Minibinder design against Cmr5 from Kyrpidia

The target is Cmr5 from Kyrpidia, a protein associated with the CRISPR type III-B/RAMP module. The sequence used may be one domain of it.

Target sequence: MQTRQQQWARDVYEKIDRVEKRSREEQKDYGRICVSFPALLHASGLCQAVAFCQAKGSAPGREHFIQFLNDLADTVGVDHSWTVAREADLVQYMRLTQRVMQAATWYKRYAEAILKVQPGED

Starting binder, 64 residues: MSRAKFLRKLKFLFDRFPNGSELISELRKNADDPDVREILKEAKKQGAKTYEEFLELAKKAISQ

Computed backbone of the complex, before any changes:
């Protein structure tokens, strides 16, 4: 077991725990993103997945997209702007993508287990 | 590596570097990186023995 995985599991848990203390509507909004983001990454890659969430989060009432991106950025250790996703060189991009995939899996699992949000339930 | 993992890696490369000439330049520059070497080794197994053939594989992966 990697020390990084233990640290990310704890960090993601703390973020999900804070969301659990919000309204059920807020929990579902945030949780839906957590549950769907790994599939978005698999389908389109990191650059497009981040851009999708940034575009969605620019609309009123959709701030949870930006909240998720900020939390994810904190977990993997990048700036909230995510400029690294479009400016990283090949090796940096490959390694960042691996980190984001692993972190996003923790968010999905905890959203399912703690927030009780399932794919297609919302 | 599995075929699904390989195709996903190709999609990710093209997502960041959609310009084929830029992608080839990045691959050449980093050809000694272990992760890049693994991708190129798998591409060779799939029949892509040149960077141009590699681009054909990558374009197929994103055009599905």
């Amino acid at each position: 077991m990697q020390t990084r995985q233990q640290q990310w599991a704890r960090d993601v848990y703390e973020k999900i725990d804070r969301v659990e203390k919000r309204s059920r509507e807020e929990q579902k909004d945030y949780g839906r993103i957590c549950v769907s983001f790994p599939a978005l990454l698999h389908a389109s890659g990191l650059c497009q997945a981040v851009a999708f969430c940034q575009a969605k989060g620019s609309a009123p009432g959709r701030e949870h997209f930006i909240q998720f991106l900020n939390d994810l950025a904190d977990t993997v250790g990048v700036d909230h702007s995510w400029t690294v996703a479009r400016e990283a060189d090949l090796v940096q991009y490959m390694r960042l993508t691996q980190r984001v995939m692993q972190a996003a899996t923790w968010y999905k699992r905890y959203a399912e287990a703690i927030l009780k949000v399932q794919p297609g339930e919302d | 590596m599995s075929r699904a993992k390989f195709l996903r890696k190709l999609k990710f490369l093209f997502d960041r570097f959609p310009n084929g000439s830029e992608l080839i330049s990045e691959l050449r520059k980093n050809a000694d990186d272990p992760d890049v070497r693994e991708i190129l080794k798998e591409a060779k197994k799939q029949g892509a023995k040149t960077y141009e053939e590699f681009l054909e594989l990558a374009k197929k992966a994103i055009s599905q």

The site is mostly helical and joins two stretches of the target, Leu41 to Gln48 and Ala85 to Thr97. It offers hydrophobic side chains, charged ones and backbone groups available for hydrogen bonding. All structures and binding effects described here are predicted by computation, and none is measured in a laboratory. Each variant is made from the best design so far and compared with it.

1. Asp35 to Glu lengthens an acidic side chain in the binder's third helix that rests against target Met94. The variant ranks worse. Glu35 still meets Met94, and binder Lys11 gains a hydrogen bond to the backbone of target Ala43, but binder Val36 loses touch with Met94. The lost hydrophobic contact may outweigh the new bond.

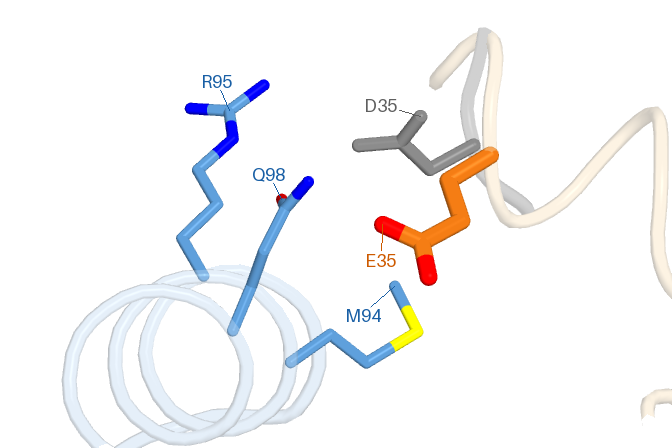
Binder Asp35 to Glu, with the old side chain in gray, the new one in orange, and target Met94, Arg95 and Gln98 in blue. These views use one predicted model apiece and draw its polar contacts as dashes; the text follows the consensus of the predictions, so the two can differ.

2. Phe12 to Tyr adds a hydroxyl to a ring in the binder's first helix that lies against target Leu41, His42, Gly45 and Thr97. This ranks worse. Tyr12 hydrogen-bonds to the backbone of target His42 and reaches Met101, but no longer touches Leu41. The bond may not repay the cost of burying a polar group and giving up Leu41.

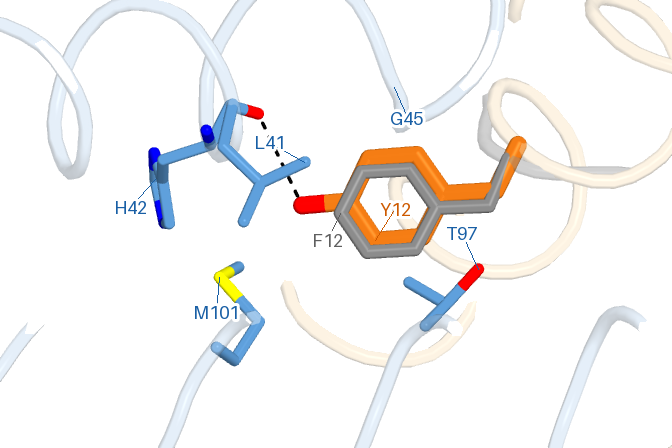
Binder Phe12 to Tyr beside target Leu41, His42, Gly45, Thr97 and Met101.

3. The binder takes Phe12 to Arg, Val36 to Ile, Lys44 to Glu and Lys49 to Ser together. Phe12 occupies the patch around target Leu41, Val36 touches target Leu90 and Met94, and neither lysine makes a lasting contact. The result ranks far worse, with no reliable placement on the target. A charge replacing the aromatic ring is a plausible cause, though its effect is not isolated.

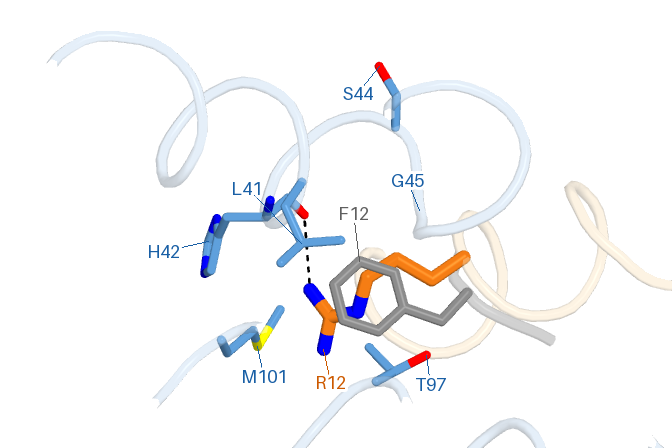
Binder Phe12 to Arg near target Leu41, His42, Gly45 and Thr97.

4. Phe17 to Leu alters the loop after the binder's first helix, where the ring leans on target Asp89 and Leu90. The variant ranks far worse, and its bound position becomes uncertain. Leucine is also hydrophobic, so the size or flat face of the ring probably matters.

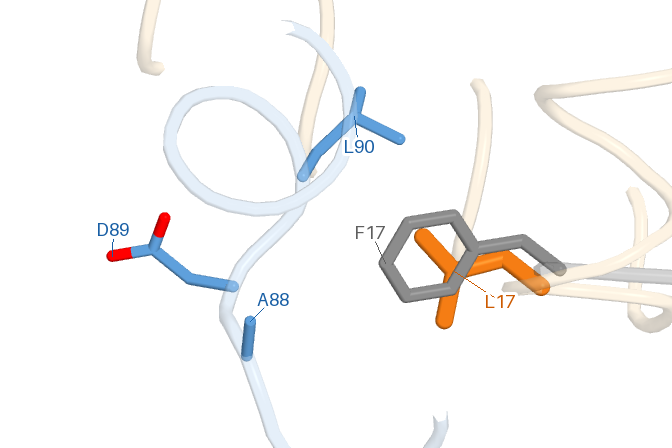
Binder Phe17 to Leu with target Ala88, Asp89 and Leu90.

5. This variant combines Arg8 to Val, Phe12 to Tyr, Arg16 to His and Leu27 to Ala. Binder Arg8 and Phe12 both touch target His42, Arg16 hydrogen-bonds to the backbone of target Arg86, Glu87 and Ala88, and Leu27 meets target Leu90. It ranks far worse. No dependable complex emerges, perhaps partly because histidine lacks arginine's reach and alanine covers little of Leu90.

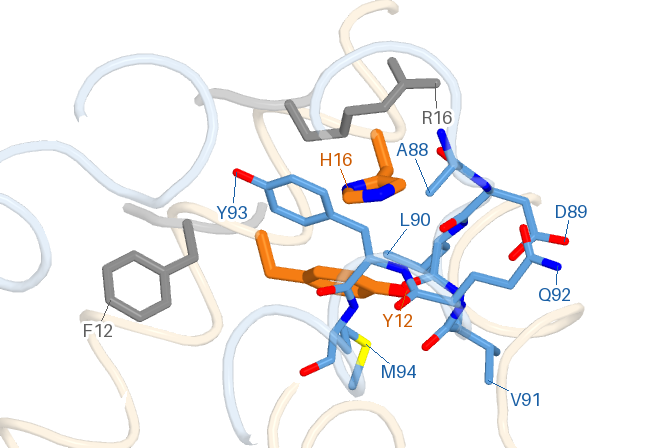
Binder Arg16 to His and Phe12 to Tyr, overlaid on the earlier design's pose, with target Ala88 through Met94.

6. Arg8 to Ser, Arg16 to Ile, Glu26 to Thr and Val36 to Lys span three binder helices. The arginines engage target His42 and the backbone around Glu87, respectively, while Glu26 and Val36 both contact target Leu90. The combination ranks far worse and has no clear docking position. Isoleucine's side chain cannot donate hydrogen bonds, and lysine brings charge to a hydrophobic patch; either could contribute.

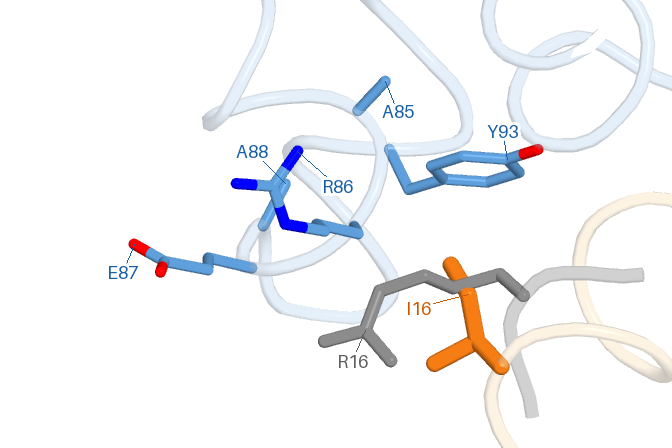
Binder Arg16 to Ile, overlaid on the earlier design's pose, with target Ala85 through Ala88 and Tyr93.

7. The binder mutations are Arg16 to Met, Phe17 to Leu, Glu26 to Tyr and Asn30 to Asp. Between them, the original residues follow the target from Arg86 to Val91. The variant ranks far worse, and its contacts cannot be assigned with confidence. Phe17 to Leu has a similar effect alone, so little can be inferred about the other three.

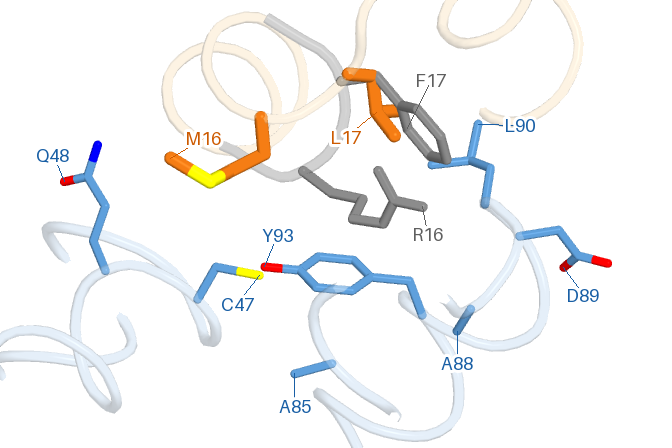
Binder Arg16 to Met and Phe17 to Leu near target Cys47, Ala88, Asp89, Leu90 and Tyr93.

8. Arg16 to Glu reverses the charge of the binder residue that bonds to the target backbone from Arg86 to Ala88 and lies against Tyr93. This single mutation ranks far worse, leaving the binding geometry unresolved. Arginine can donate hydrogen bonds to backbone carbonyl oxygens, whereas glutamate is a shorter acceptor that they would probably repel.

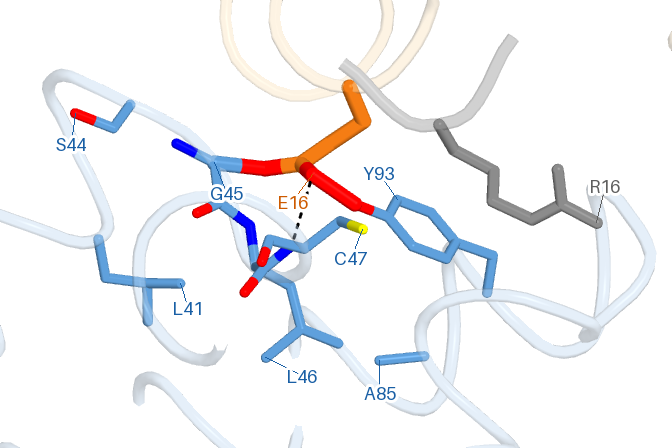
Binder Arg16 to Glu with target Gly45, Leu46, Cys47, Ala85 and Tyr93.

9. Arg8 to Tyr places a ring where the binder's first helix touches target His42. It ranks worse. Tyr8 keeps that contact, and binder Arg16 adds one with target Cys47, so the contacts do not explain the decline.

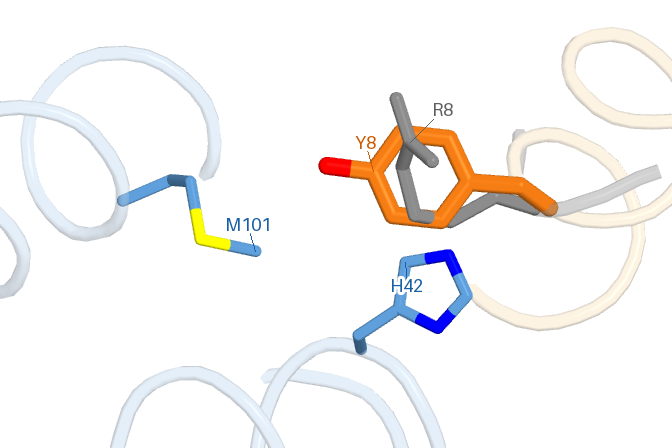
Binder Arg8 to Tyr beside target His42 and Met101.

10. Arg8 to Lys, Glu26 to Lys, Asp33 to Gly and Ile39 to Ser enter the binder together. The old residues touch target His42, Leu90, Val91 and Met94, respectively, and Asp33 also forms a salt bridge from its loop to target Arg95. The variant ranks far worse, without a trustworthy bound arrangement. Losing the salt bridge while adding positive charge nearby is one possible reason among several.

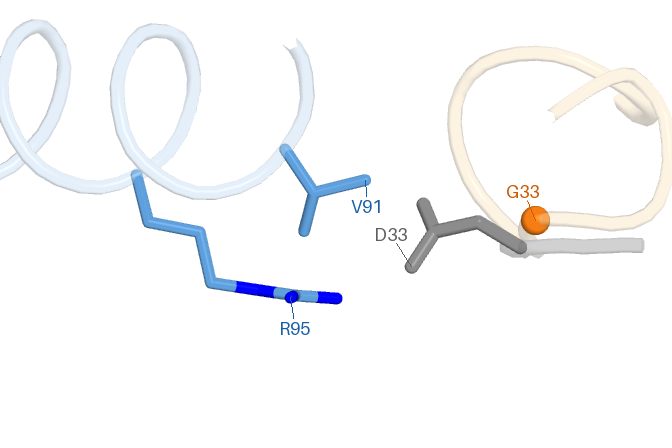
Binder Asp33 to Gly, overlaid on the earlier design's pose, with target Val91 and Arg95.

11. Lys11 to Arg keeps the positive charge at a position in the binder's first helix that only grazes target His42 and Ala43. The variant ranks better and becomes the best design so far, so Arg11 is carried forward. Arginine makes the same faint contacts, and binder Leu13 loses its contact with target Met94. Neither observation accounts for the gain.

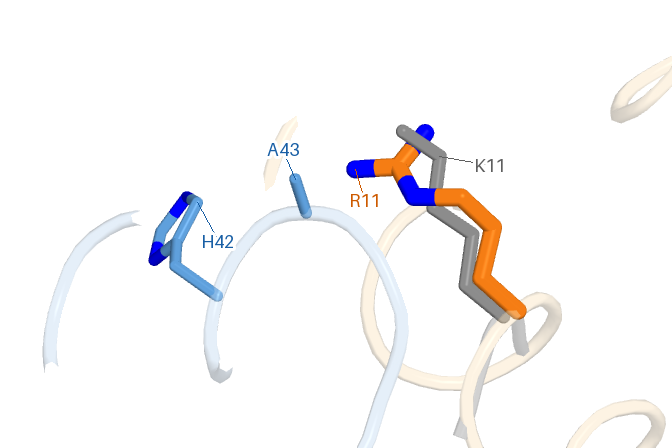
Binder Lys11 to Arg beside target His42 and Ala43.

12. Arg8 to Ser, Arg16 to Glu, Glu26 to Met and Asp33 to Met replace charged binder residues that engage target His42, the backbone around Glu87, Leu90 and Arg95, respectively. Together they rank far worse, and no convincing placement is predicted. Arg16 to Glu may be sufficient cause, given variant 8.

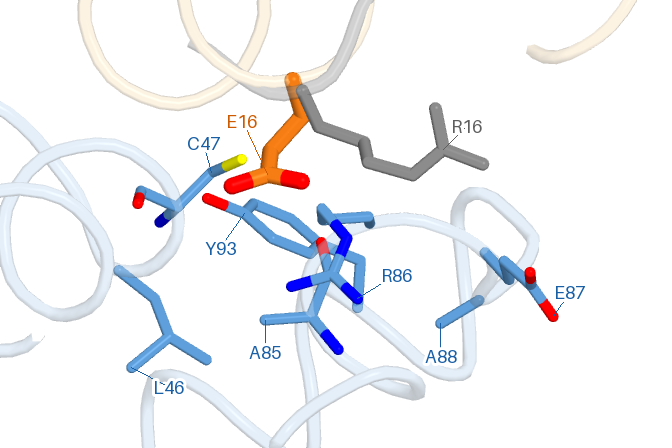
Binder Arg16 to Glu, overlaid on the earlier design's pose, with target Ala85 through Ala88 and Tyr93.

13. Phe12 to Tyr is now made in the binder carrying Arg11, where Phe12 contacts target Leu41, His42, Gly45, Thr97 and Met101. Here it ranks far worse. Tyr12 loses Leu41 and Met101 and makes no hydrogen bond to the target, although binder Leu13 gains contact with target Leu90 and Met94, and binder Ile39 with Met94. A hydroxyl with no partner across the interface is a likely burden.

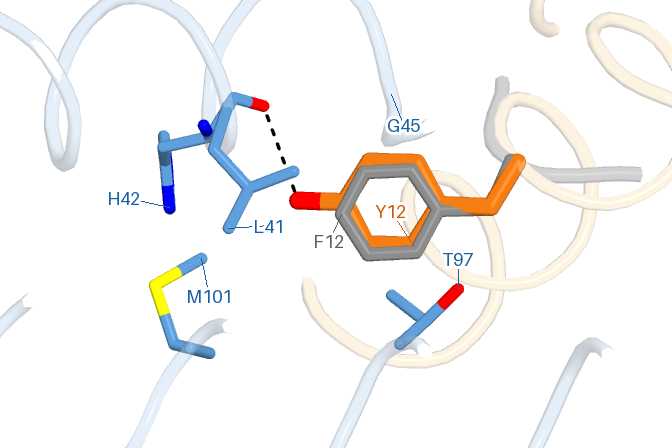
Binder Phe12 to Tyr among target Leu41, His42, Gly45, Thr97 and Met101.

14. Leu13 to Phe enlarges a side chain in the binder's first helix that just brushes target Leu90. The result ranks far worse. Phe13 settles against both Leu90 and Met94 of the target, a seemingly suitable hydrophobic match that leaves the drop unexplained.

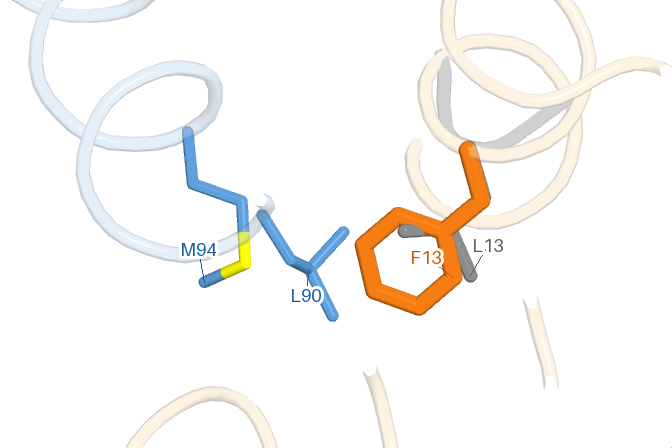
Binder Leu13 to Phe with target Leu90 and Met94.

15. Leu55 to Ile changes a residue in the binder's fourth helix that has no regular contact with the target. This ranks far worse. Ile55 also stays clear of the interface, so the effect is presumably indirect: branching next to the backbone may disturb the helix or the binder's own packing.

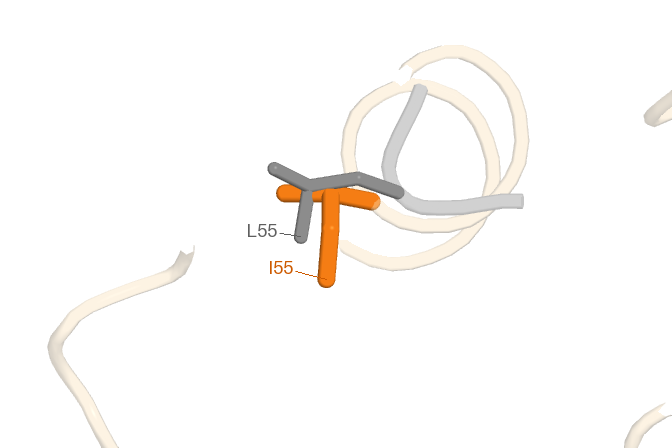
Binder Leu55 to Ile, with no target residue near enough to draw.

16. Leu7 to Val, Lys9 to Gln, Phe12 to Tyr and Leu13 to Phe all fall in the binder's first helix. Leu7 and Lys9 lack steady target contacts, Phe12 sits in the patch around target Leu41, and Leu13 skims target Leu90. The variant ranks better, and all four mutations are carried forward. Tyr12 now hydrogen-bonds to the backbone of both Leu41 and His42 of the target, and Phe13 covers target Leu90 and Met94. Binder Gln9 lightly touches Met94, Asp35 leaves it, and Val7 remains off the interface. Tyr12 and Phe13 each rank far worse alone on the same background, which suggests that the mutations cooperate, perhaps by seating the helix so that the hydroxyl is better satisfied. No single one can be given the credit.

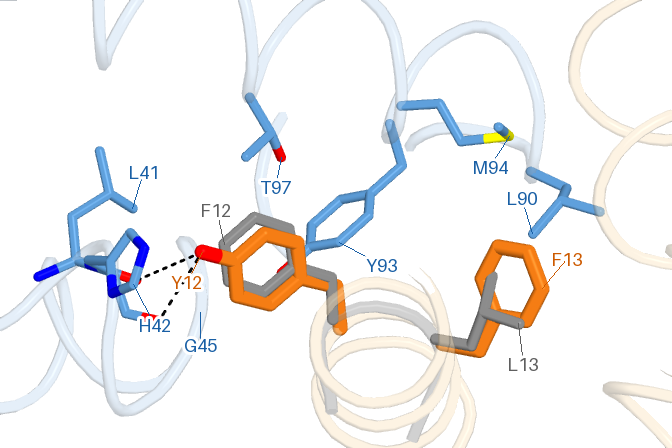
Binder Phe12 to Tyr and Leu13 to Phe with target Leu41, His42, Gly45, Leu90, Met94 and Thr97.

17. Leu27 to Arg introduces a charge where the binder's second helix rests on target Leu90. The variant ranks far worse and cannot be placed reliably. The two leucines probably form a hydrophobic contact that a long, charged side chain disrupts.

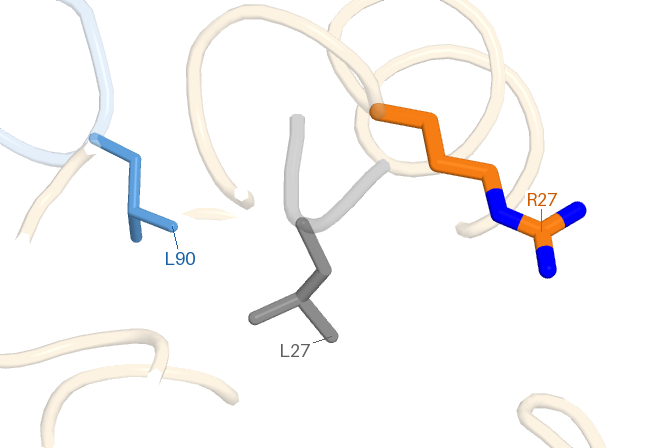
Binder Leu27 to Arg, overlaid on the earlier design's pose, with target Leu90.

The best design overall is variant 16, which carries Leu7 to Val, Lys9 to Gln, Lys11 to Arg, Phe12 to Tyr and Leu13 to Phe. It ranks far better than the starting binder, and its interface is predicted with confidence.

Final binder: MSRAKFVRQLRYFFDRFPNGSELISELRKNADDPDVREILKEAKKQGAKTYEEFLELAKKAISQ

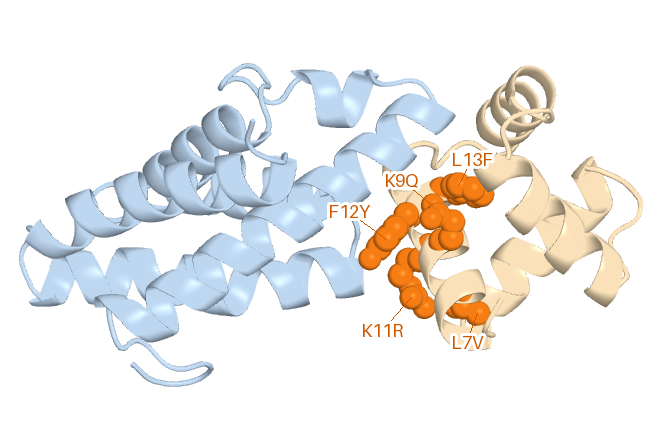
The final complex, with the target in pale blue, the binder in pale orange, and side chains that differ from the start as orange spheres.

Against this target, the predictions favor hydrogen bonds to its backbone combined with hydrophobic cover for its Leu90 and Met94. Binder Arg16 supplies a long donor side chain for target Arg86 to Ala88. Binder Asp15, never varied, bonds to the target backbone from Leu46 to Gln48 and to the side chains of Gln48 and Tyr93. Around target Leu90, the favored binder residues are an aromatic Phe17 and an aliphatic Leu27, while beside target His42, arginine is preferred to tyrosine at binder position 8 and to lysine at 11. Binder Glu26, Asn30 and Asp33 meet target Leu90, Val91 and Arg95, respectively, though none is tested alone.

At binder positions 12 and 13, the predictions favor tyrosine and phenylalanine as a pair, in the company of Val7 and Gln9, and disfavor either on its own. They also argue against an acid at 16, a smaller side chain at 17 and a charge at 27, and against assuming that a conservative swap is harmless, even away from the interface.